# Side-chain swaps in a minibinder against a DUF1311 domain-containing protein

Target, from Rhodospirillales (possibly a single domain of the protein): MLLRETLKPAATLLVLAVALQSPAARSETTIICTKPGVPLCMSDTTTFVSADKMATCQFEVKEYVDKTMDYLRCLNEENTSTGQELTRNVERFNCRLSGRNCG

Starting minibinder, 67 residues: NVMDRPWDDLTPEEQAEQYAIAKKSTLEFLDLLEEKMKNFPVAGGRAEEAYKEALEFINETKEKVAG

Backbone model:
Amino acid sequence: MLLRETLKPAATLLVLAVALQSPAARSETTIICTKPGVPLCMSDTTTFVSADKMATCQFEVKEYVDKTMDYLRCLNEENTSTGQELTRNVERFNCRLSGRNCG
Amino acid sequence: NVMDRPWDDLTPEEQAEQYAIAKKSTLEFLDLLEEKMKNFPVAGGRAEEAYKEALEFINETKEKVAG
Repeated sequence: MLLRETLKPAATLLVLAVALQSPAARSETTIICTKPGVPLCMSDTTTFVSADKMATCQFEVKEYVDKTMDYLRCLNEENTSTGQELTRNVERFNCRLSGRNCG
Repeated sequence: NVMDRPWDDLTPEEQAEQYAIAKKSTLEFLDLLEEKMKNFPVAGGRAEEAYKEALEFINETKEKVAG
């Protein structure tokens, strides 16, 4: 396990990696979806009586919602990938039952 | 104009106006986030749980902002 590096270096690098990546490396059924945590500004009782804190908290809430949307998209991809895998496996099973060459 | 000045330099009347503007802006922003969430297709299970949790969070935040 490499640990430290890695995936964080800047959003721009993530965009480039998507464009240049080794796409073949992933994907069977191993999709990892990361659920975001609730923003800490919600624990501060003064957040919503201070214009400055409210504005700062808006950024945290937007980020939480955006990451939640990414999490939901990831779960939809997991569901789709699993369904496609199931379909392929059922087709392969049926093919083997027929006694034909299955590829 | 008044948005460029430090908070402590504002009169109490100016502070109240800025707070009201921030409150309205925050509620409108939360309404947009809620609408965005409601338009997202959700399967059951973990996705439905996370979806409900996020909507509940938005509603709680709107209540705290409103007063």

The site was a largely helical face of the target. Hydrophobic side chains ran from M42, F48 and M54 through V61 and V65 to M69, L72 and L75, accompanied by polar residues such as K35, Q58, D66 and N76. The binder covered this face with two helices and the loop between them.

All structures and binding outcomes here were predicted computationally, and none was measured. Each round applied one or two swaps to the current lead, which at first was the starting design.

## Round 1: A54W and F57Y

Both swaps lay in binder helix 2, where A54 grazed target Y64 and T68, and F57 nestled among target V38, P39, M42, V61 and Y64. The pair was predicted to destabilize the complex and was dropped. No reliable pose emerged. Tryptophan may have been too bulky, or the tyrosine hydroxyl ill suited to nonpolar surroundings.

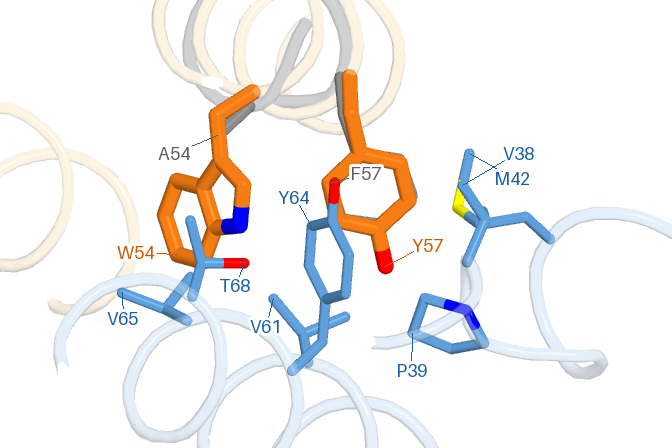
F57Y and A54W laid onto the earlier pose (old side chains gray, new orange), with target residues including M42, Y64 and T68 in blue. These views use one predicted model apiece and draw its polar contacts as dashes; the text counts only contacts that most of the models share.

## Round 2: F40M and K64Y

F40, in the binder's connecting loop, rested on target M69, L72 and R73, while K64 in helix 2 lay against target M42 and F48. Replacing both gave a less stable predicted complex, and the starting design stayed. The variant could not be placed with confidence, leaving each swap's contribution unknown.

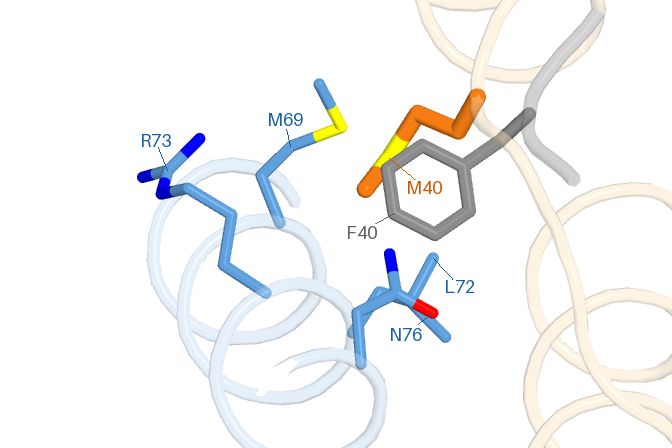
F40M beside target M69, L72, R73 and N76.

## Round 3: A50W and E53W

Tryptophans replaced two residues of binder helix 2: A50, which touched target Y71, and E53, which formed a salt bridge with target K35. Destabilization was predicted, so neither was kept. The binding geometry was uncertain, but crowding by the large rings or loss of the charge pair could have been responsible.

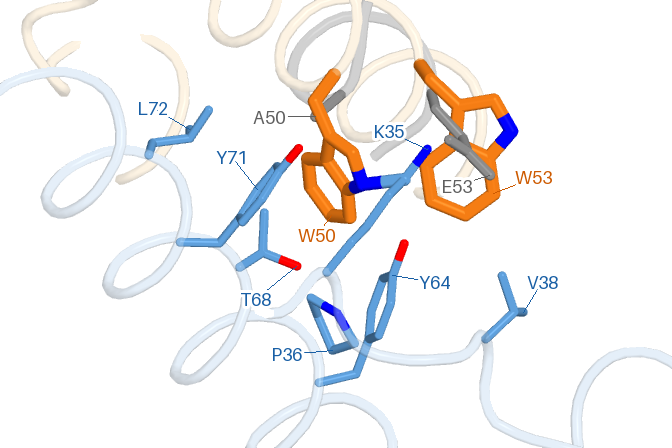
A50W and E53W with target residues including K35, Y64 and Y71.

## Round 4: L30M and P41L

Binder L30, in helix 1, only brushed target V61, and the backbone of loop residue P41 hydrogen-bonded to target N76. These swaps were predicted to destabilize the complex and were set aside. No dependable structure resulted. Because proline restricts the backbone, its removal might have loosened the loop.

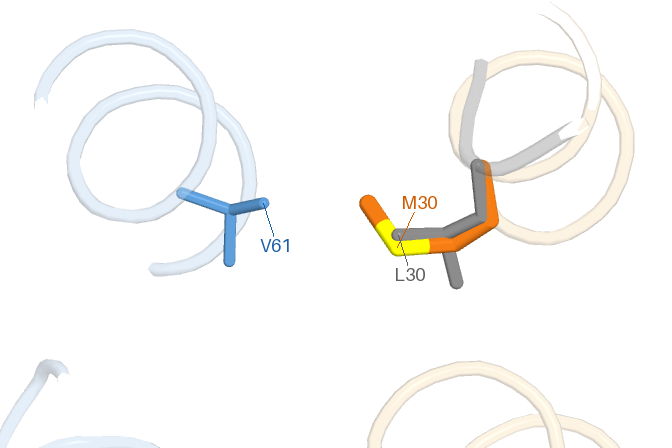
L30M next to target V61.

## Round 5: F40M and E53Y

This round combined a swap at binder F40, the loop's contact with target M69, L72 and R73, with one at binder E53, the partner of target K35. The modelled complex was destabilized, and the current lead stood. The pose was unresolved, although the variant necessarily lacked both the loop's aromatic ring and the charge facing K35.

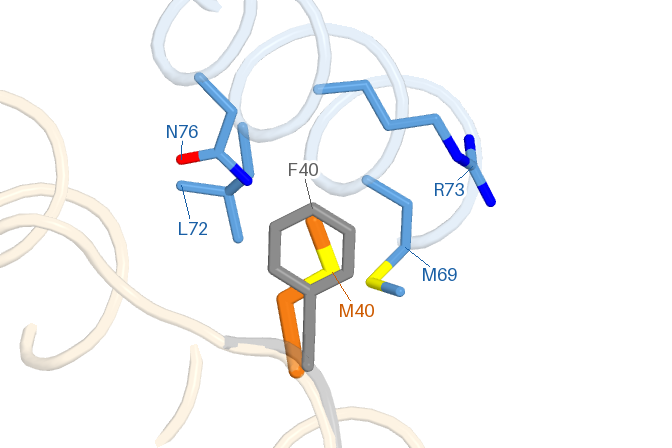
F40M laid onto the earlier pose, near target M69, L72, R73 and N76.

## Round 6: M37W

Binder M37, in helix 1, lay against target V65 and M69. Tryptophan here was predicted to destabilize the complex and was not retained. No trustworthy pose was obtained, but a rigid indole plausibly could not fit where flexible methionine had.

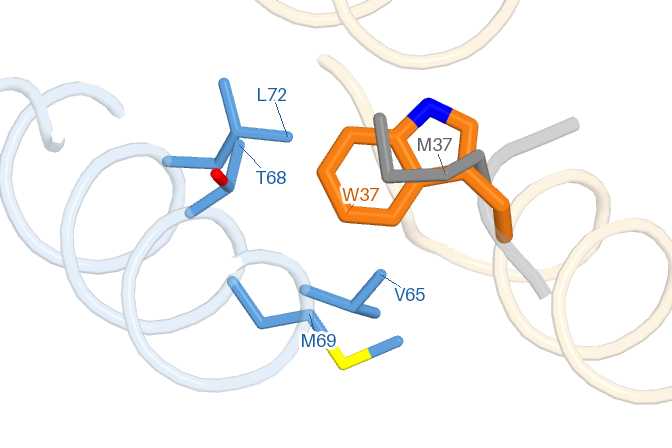
M37W among target V65, T68, M69 and L72.

## Round 7: F40L

Binder F40 was now changed alone, at its seat on target M69, L72 and R73. The prediction was a destabilized complex, leaving the current lead in place. The new contacts could not be established. Leucine, like methionine earlier, remained hydrophobic, so this patch may prefer the broad face of an aromatic ring.

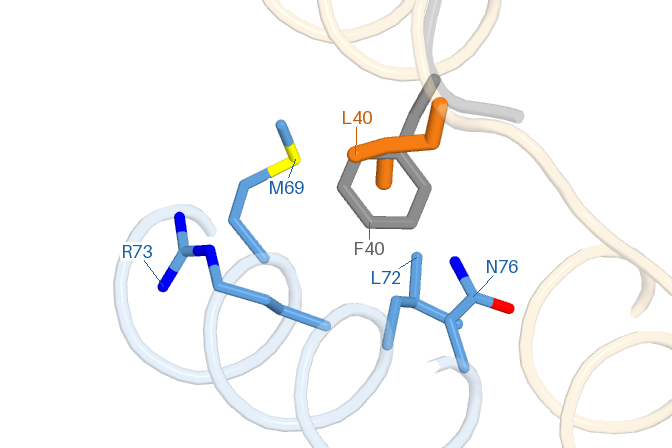
F40L with target M69, L72, R73 and N76.

## Round 8: F29L

In binder helix 1, F29 leaned on target Q58 and K62. Leucine was predicted to stabilize the complex greatly, and the variant became the current lead.

L29 touched only target Q58, but its neighbours gained contacts: binder S25 hydrogen-bonded to Q58, and binder L33 reached target V61 and K62. The phenyl ring had probably been too large for its place beside two polar side chains, and the smaller leucine may have let the helix settle against the target.

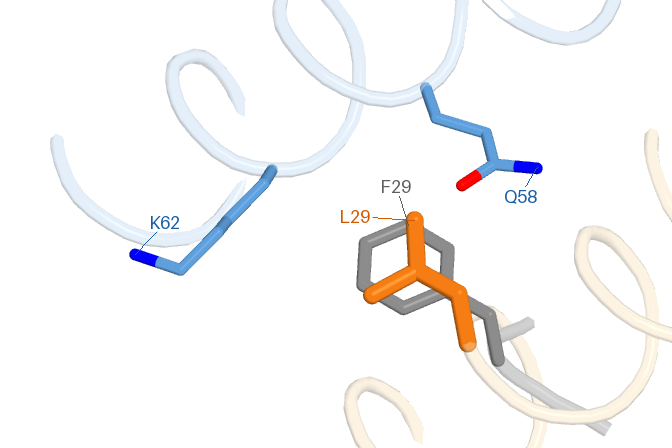
F29L beside target Q58 and K62.

## Round 9: L33Y and P41Q

With F29L carried forward, binder L33 in helix 1 contacted target V61, K62 and V65, and the backbone of binder P41 still bonded to target N76. A large destabilization was predicted for the two swaps, which were discarded. The variant had no convincing placement. Tyrosine may have crowded helix 1, or the loop may have suffered without proline.

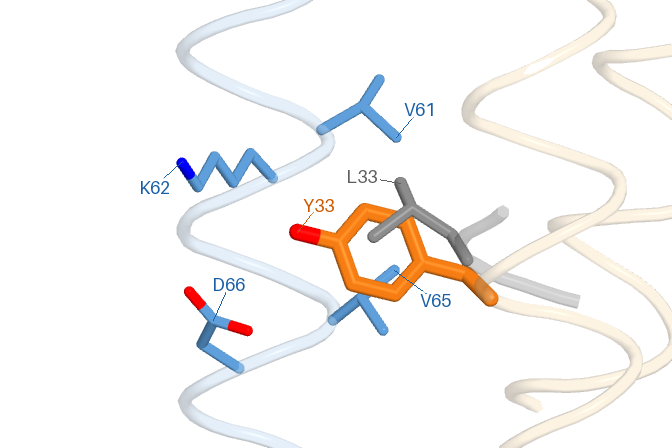
L33Y with target V61, K62, V65 and D66.

## Round 10: F57M and K64Y

In binder helix 2, F57 occupied the patch formed by target V38, P39, M42, V61 and Y64, and K64 lay along target M42 and F48. The swaps were predicted to destabilize the complex severely and went no further. The pose remained uncertain. Methionine might have filled the patch less well than phenylalanine, though K64Y could also have contributed.

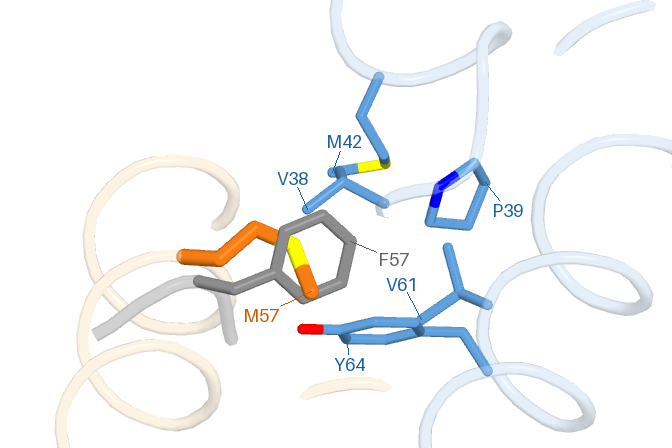
F57M among target V38, P39, M42, V61 and Y64.

## Round 11: T26V

Binder T26, in helix 1, touched target M54 and Q58 and hydrogen-bonded to the latter. Valine was predicted to destabilize the complex strongly, so threonine stayed. V26 still touched both residues but could not form the bond. Since the two side chains are nearly the same shape, the missing hydroxyl was the likely cause.

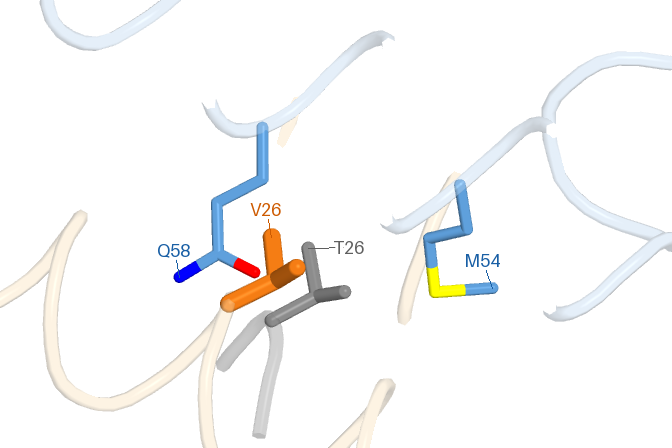
T26V against target M54 and Q58.

## Round 12: E53A and I58V

Two side chains of binder helix 2 were shortened: E53, paired with target K35, and I58, resting on target V65. Predicted stability fell sharply, and the current lead was unchanged. A53 made no lasting contact, V58 scarcely reached target V65, and binder M37 lost target M69. Either the missing salt bridge or the thinner hydrophobic packing could explain the result.

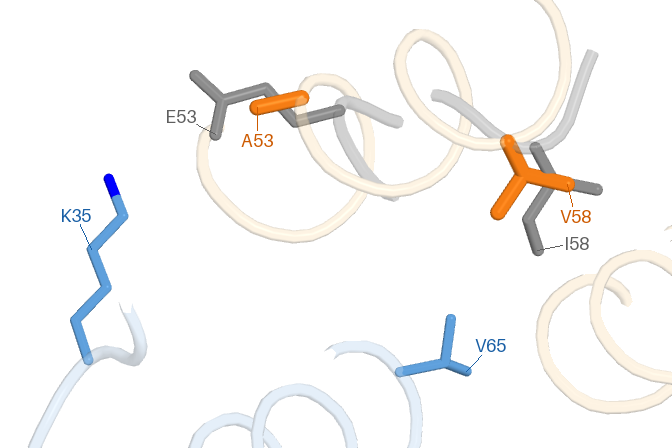
I58V and E53A with target V65 and K35.

## Round 13: S25Q and K36N

On binder helix 1, S25 hydrogen-bonded to target Q58, while K36 formed a salt bridge with target D66 and lay against M69. Together the swaps were predicted to destabilize the complex greatly, and both were dropped.

Q25 only skimmed target Q58, N36 kept M69 without the salt bridge, and binder T61 lost target F48. The loss of polar pairing probably mattered, but it could not be assigned to either swap.

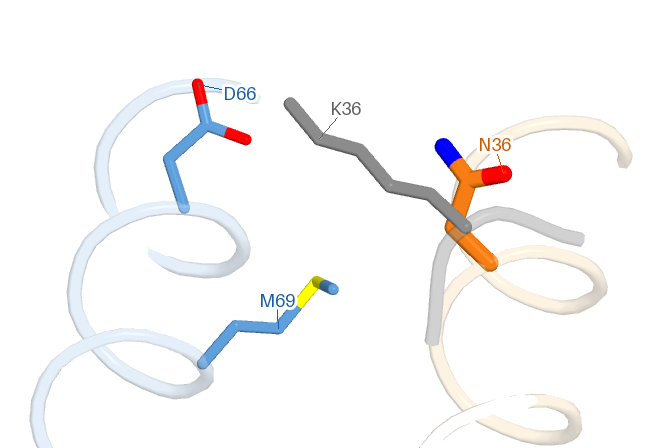
K36N near target D66 and M69.

## Round 14: T26N and N59A

Binder T26, which engaged target M54 and Q58, was swapped along with N59, a helix 2 residue with no persistent target contact. The modelled complex was heavily destabilized, and the variant was set aside.

N26 kept a hydrogen bond to target Q58 but left M54. Backbone-mediated bonds appeared from binder S25 to target Q58 and from binder K64 to target M42, whereas binder L33 lost target K62 and binder T61 lost target F48. Taken with T26V, this suggested that position 26 needed both the hydrogen bond and the M54 contact, although an effect of N59A was not excluded.

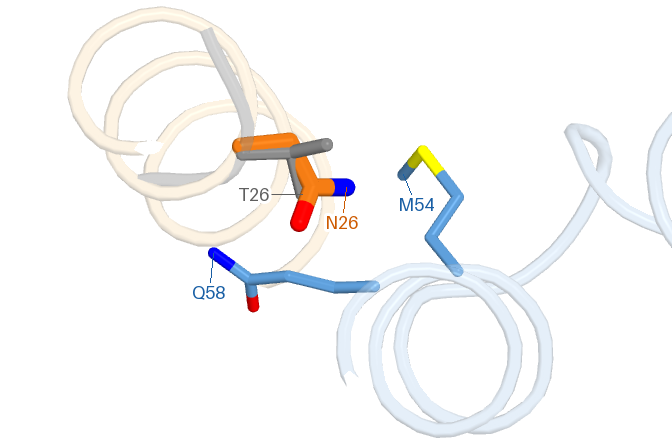
T26N with target M54 and Q58, the old binder laid onto the new pose.

## Round 15: A22Q and T61V

Binder A22, in helix 1, touched target A51, and T61, in helix 2, sat against target M42 and F48. The pair was predicted to stabilize the complex, and both swaps entered the current lead.

Q22 stretched across target A51, M54 and A55 and hydrogen-bonded to Q58. Binder V61 kept threonine's contacts and added target V61. Elsewhere, binder W7, M37 and E60 gained target S50, T68 and M42, respectively, while binder S25, L33 and M37 lost their links to target Q58, V61 and V65. Glutamine's reach and valine's better match to a nonpolar patch were both plausible benefits, and the round did not separate them.

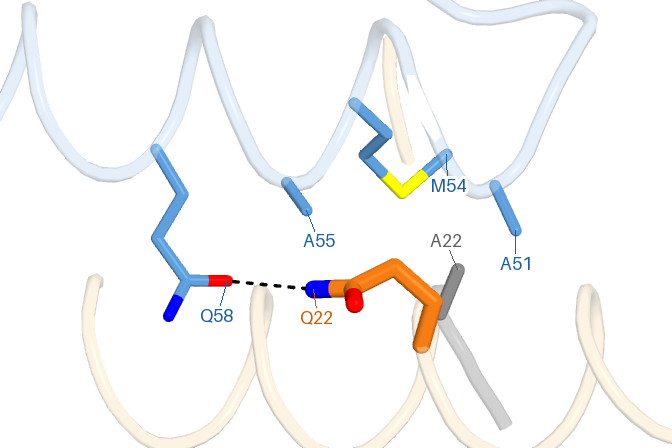
A22Q alongside target A51, M54, A55 and Q58.

## Round 16: Q22H

Histidine replaced binder Q22, which spanned target A51, M54 and A55 and bonded to Q58. This was predicted to destabilize the complex, so glutamine remained.

H22 touched only target A51. Binder L33 and M37 regained target V61 and V65, but binder W7, M37 and V61 lost target S50, T68 and V61, respectively. The ring apparently could not reproduce the reach of a flexible amide, which supported a role for Q22 itself.

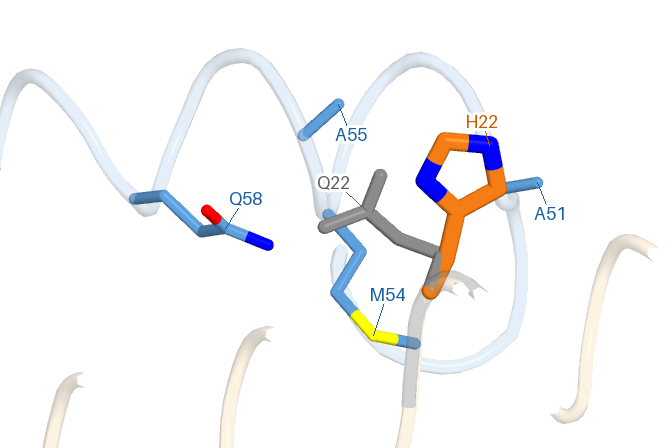
Q22H alongside target A51, M54, A55 and Q58.

## Round 17: Q18K and Y51K

Lysines replaced binder Q18, in light contact with target A51 from helix 1, and Y51, which rested on target L72 from helix 2. Stabilization was predicted, making this variant the current lead.

K18 pressed against target A51 and formed a salt bridge with D52, while K51 maintained contact with target L72. Binder W7 gained target D52 and binder V42 gained target L72, although the salt bridge from binder K36 to target D66 disappeared. The new charge pair may have helped, but neither lysine was tested alone.

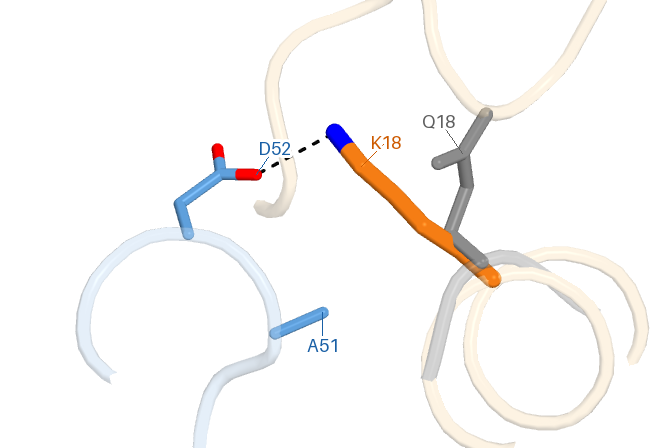
Q18K beside target A51 and D52.

## Round 18: K64I

Near the end of binder helix 2, K64 lay against target M42 and F48. Isoleucine left the predicted stability essentially unchanged and was not adopted. I64 touched only F48, and binder F57, E60 and V61 lost target V38, M42 and V61, respectively. The contacts did not explain why these losses cost so little.

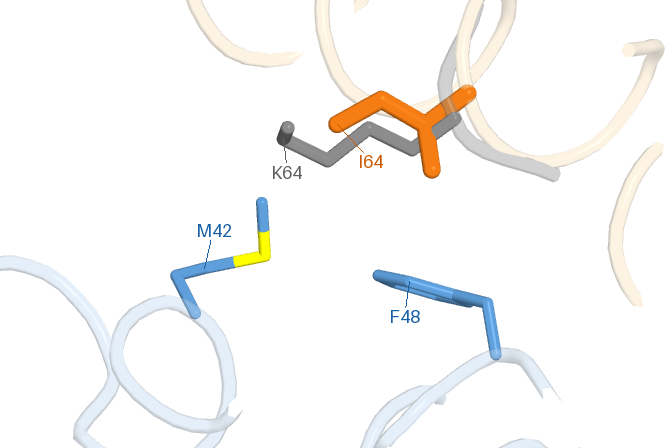
K64I with target M42 and F48.

## The final design: Q18K, A22Q, F29L, Y51K and T61V

The round 17 variant ranked highest overall and was predicted to form a far more stable complex than the starting design, with a confidently modelled interface.

Final sequence: NVMDRPWDDLTPEEQAEKYAIQKKSTLELLDLLEEKMKNFPVAGGRAEEAKKEALEFINEVKEKVAG

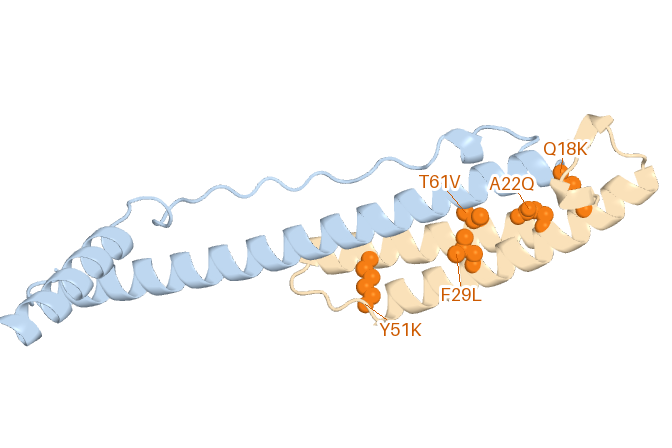
The whole final complex, with the target pale blue, the binder pale orange and side chains that differ from the start as orange spheres.

## What this target wants from a binder

On binder helix 1, the predictions favored polar partners for target Q58 that also touched M54: threonine at 26 and glutamine at 22. Leucine was strongly preferred to phenylalanine at 29, and methionine was preferred to tryptophan at 37. The best design also kept leucine at 33 and set lysine 18 opposite target D52.

In the binder loop, the predictions favored phenylalanine at 40, over target M69, L72 and R73. Paired swaps gave less direct support to proline at 41 and, in helix 2, to alanines at 50 and 54, glutamate at 53 facing target K35, and hydrophobic F57, I58 and V61. Lysine at 51 could maintain the contact with target L72, and binder position 64 accepted lysine or isoleucine.

The predictions argued against adding large aromatic rings along the contact face, replacing binder F40 with an aliphatic side chain, and giving up either hydrogen bonding or close packing at binder positions 22 and 26.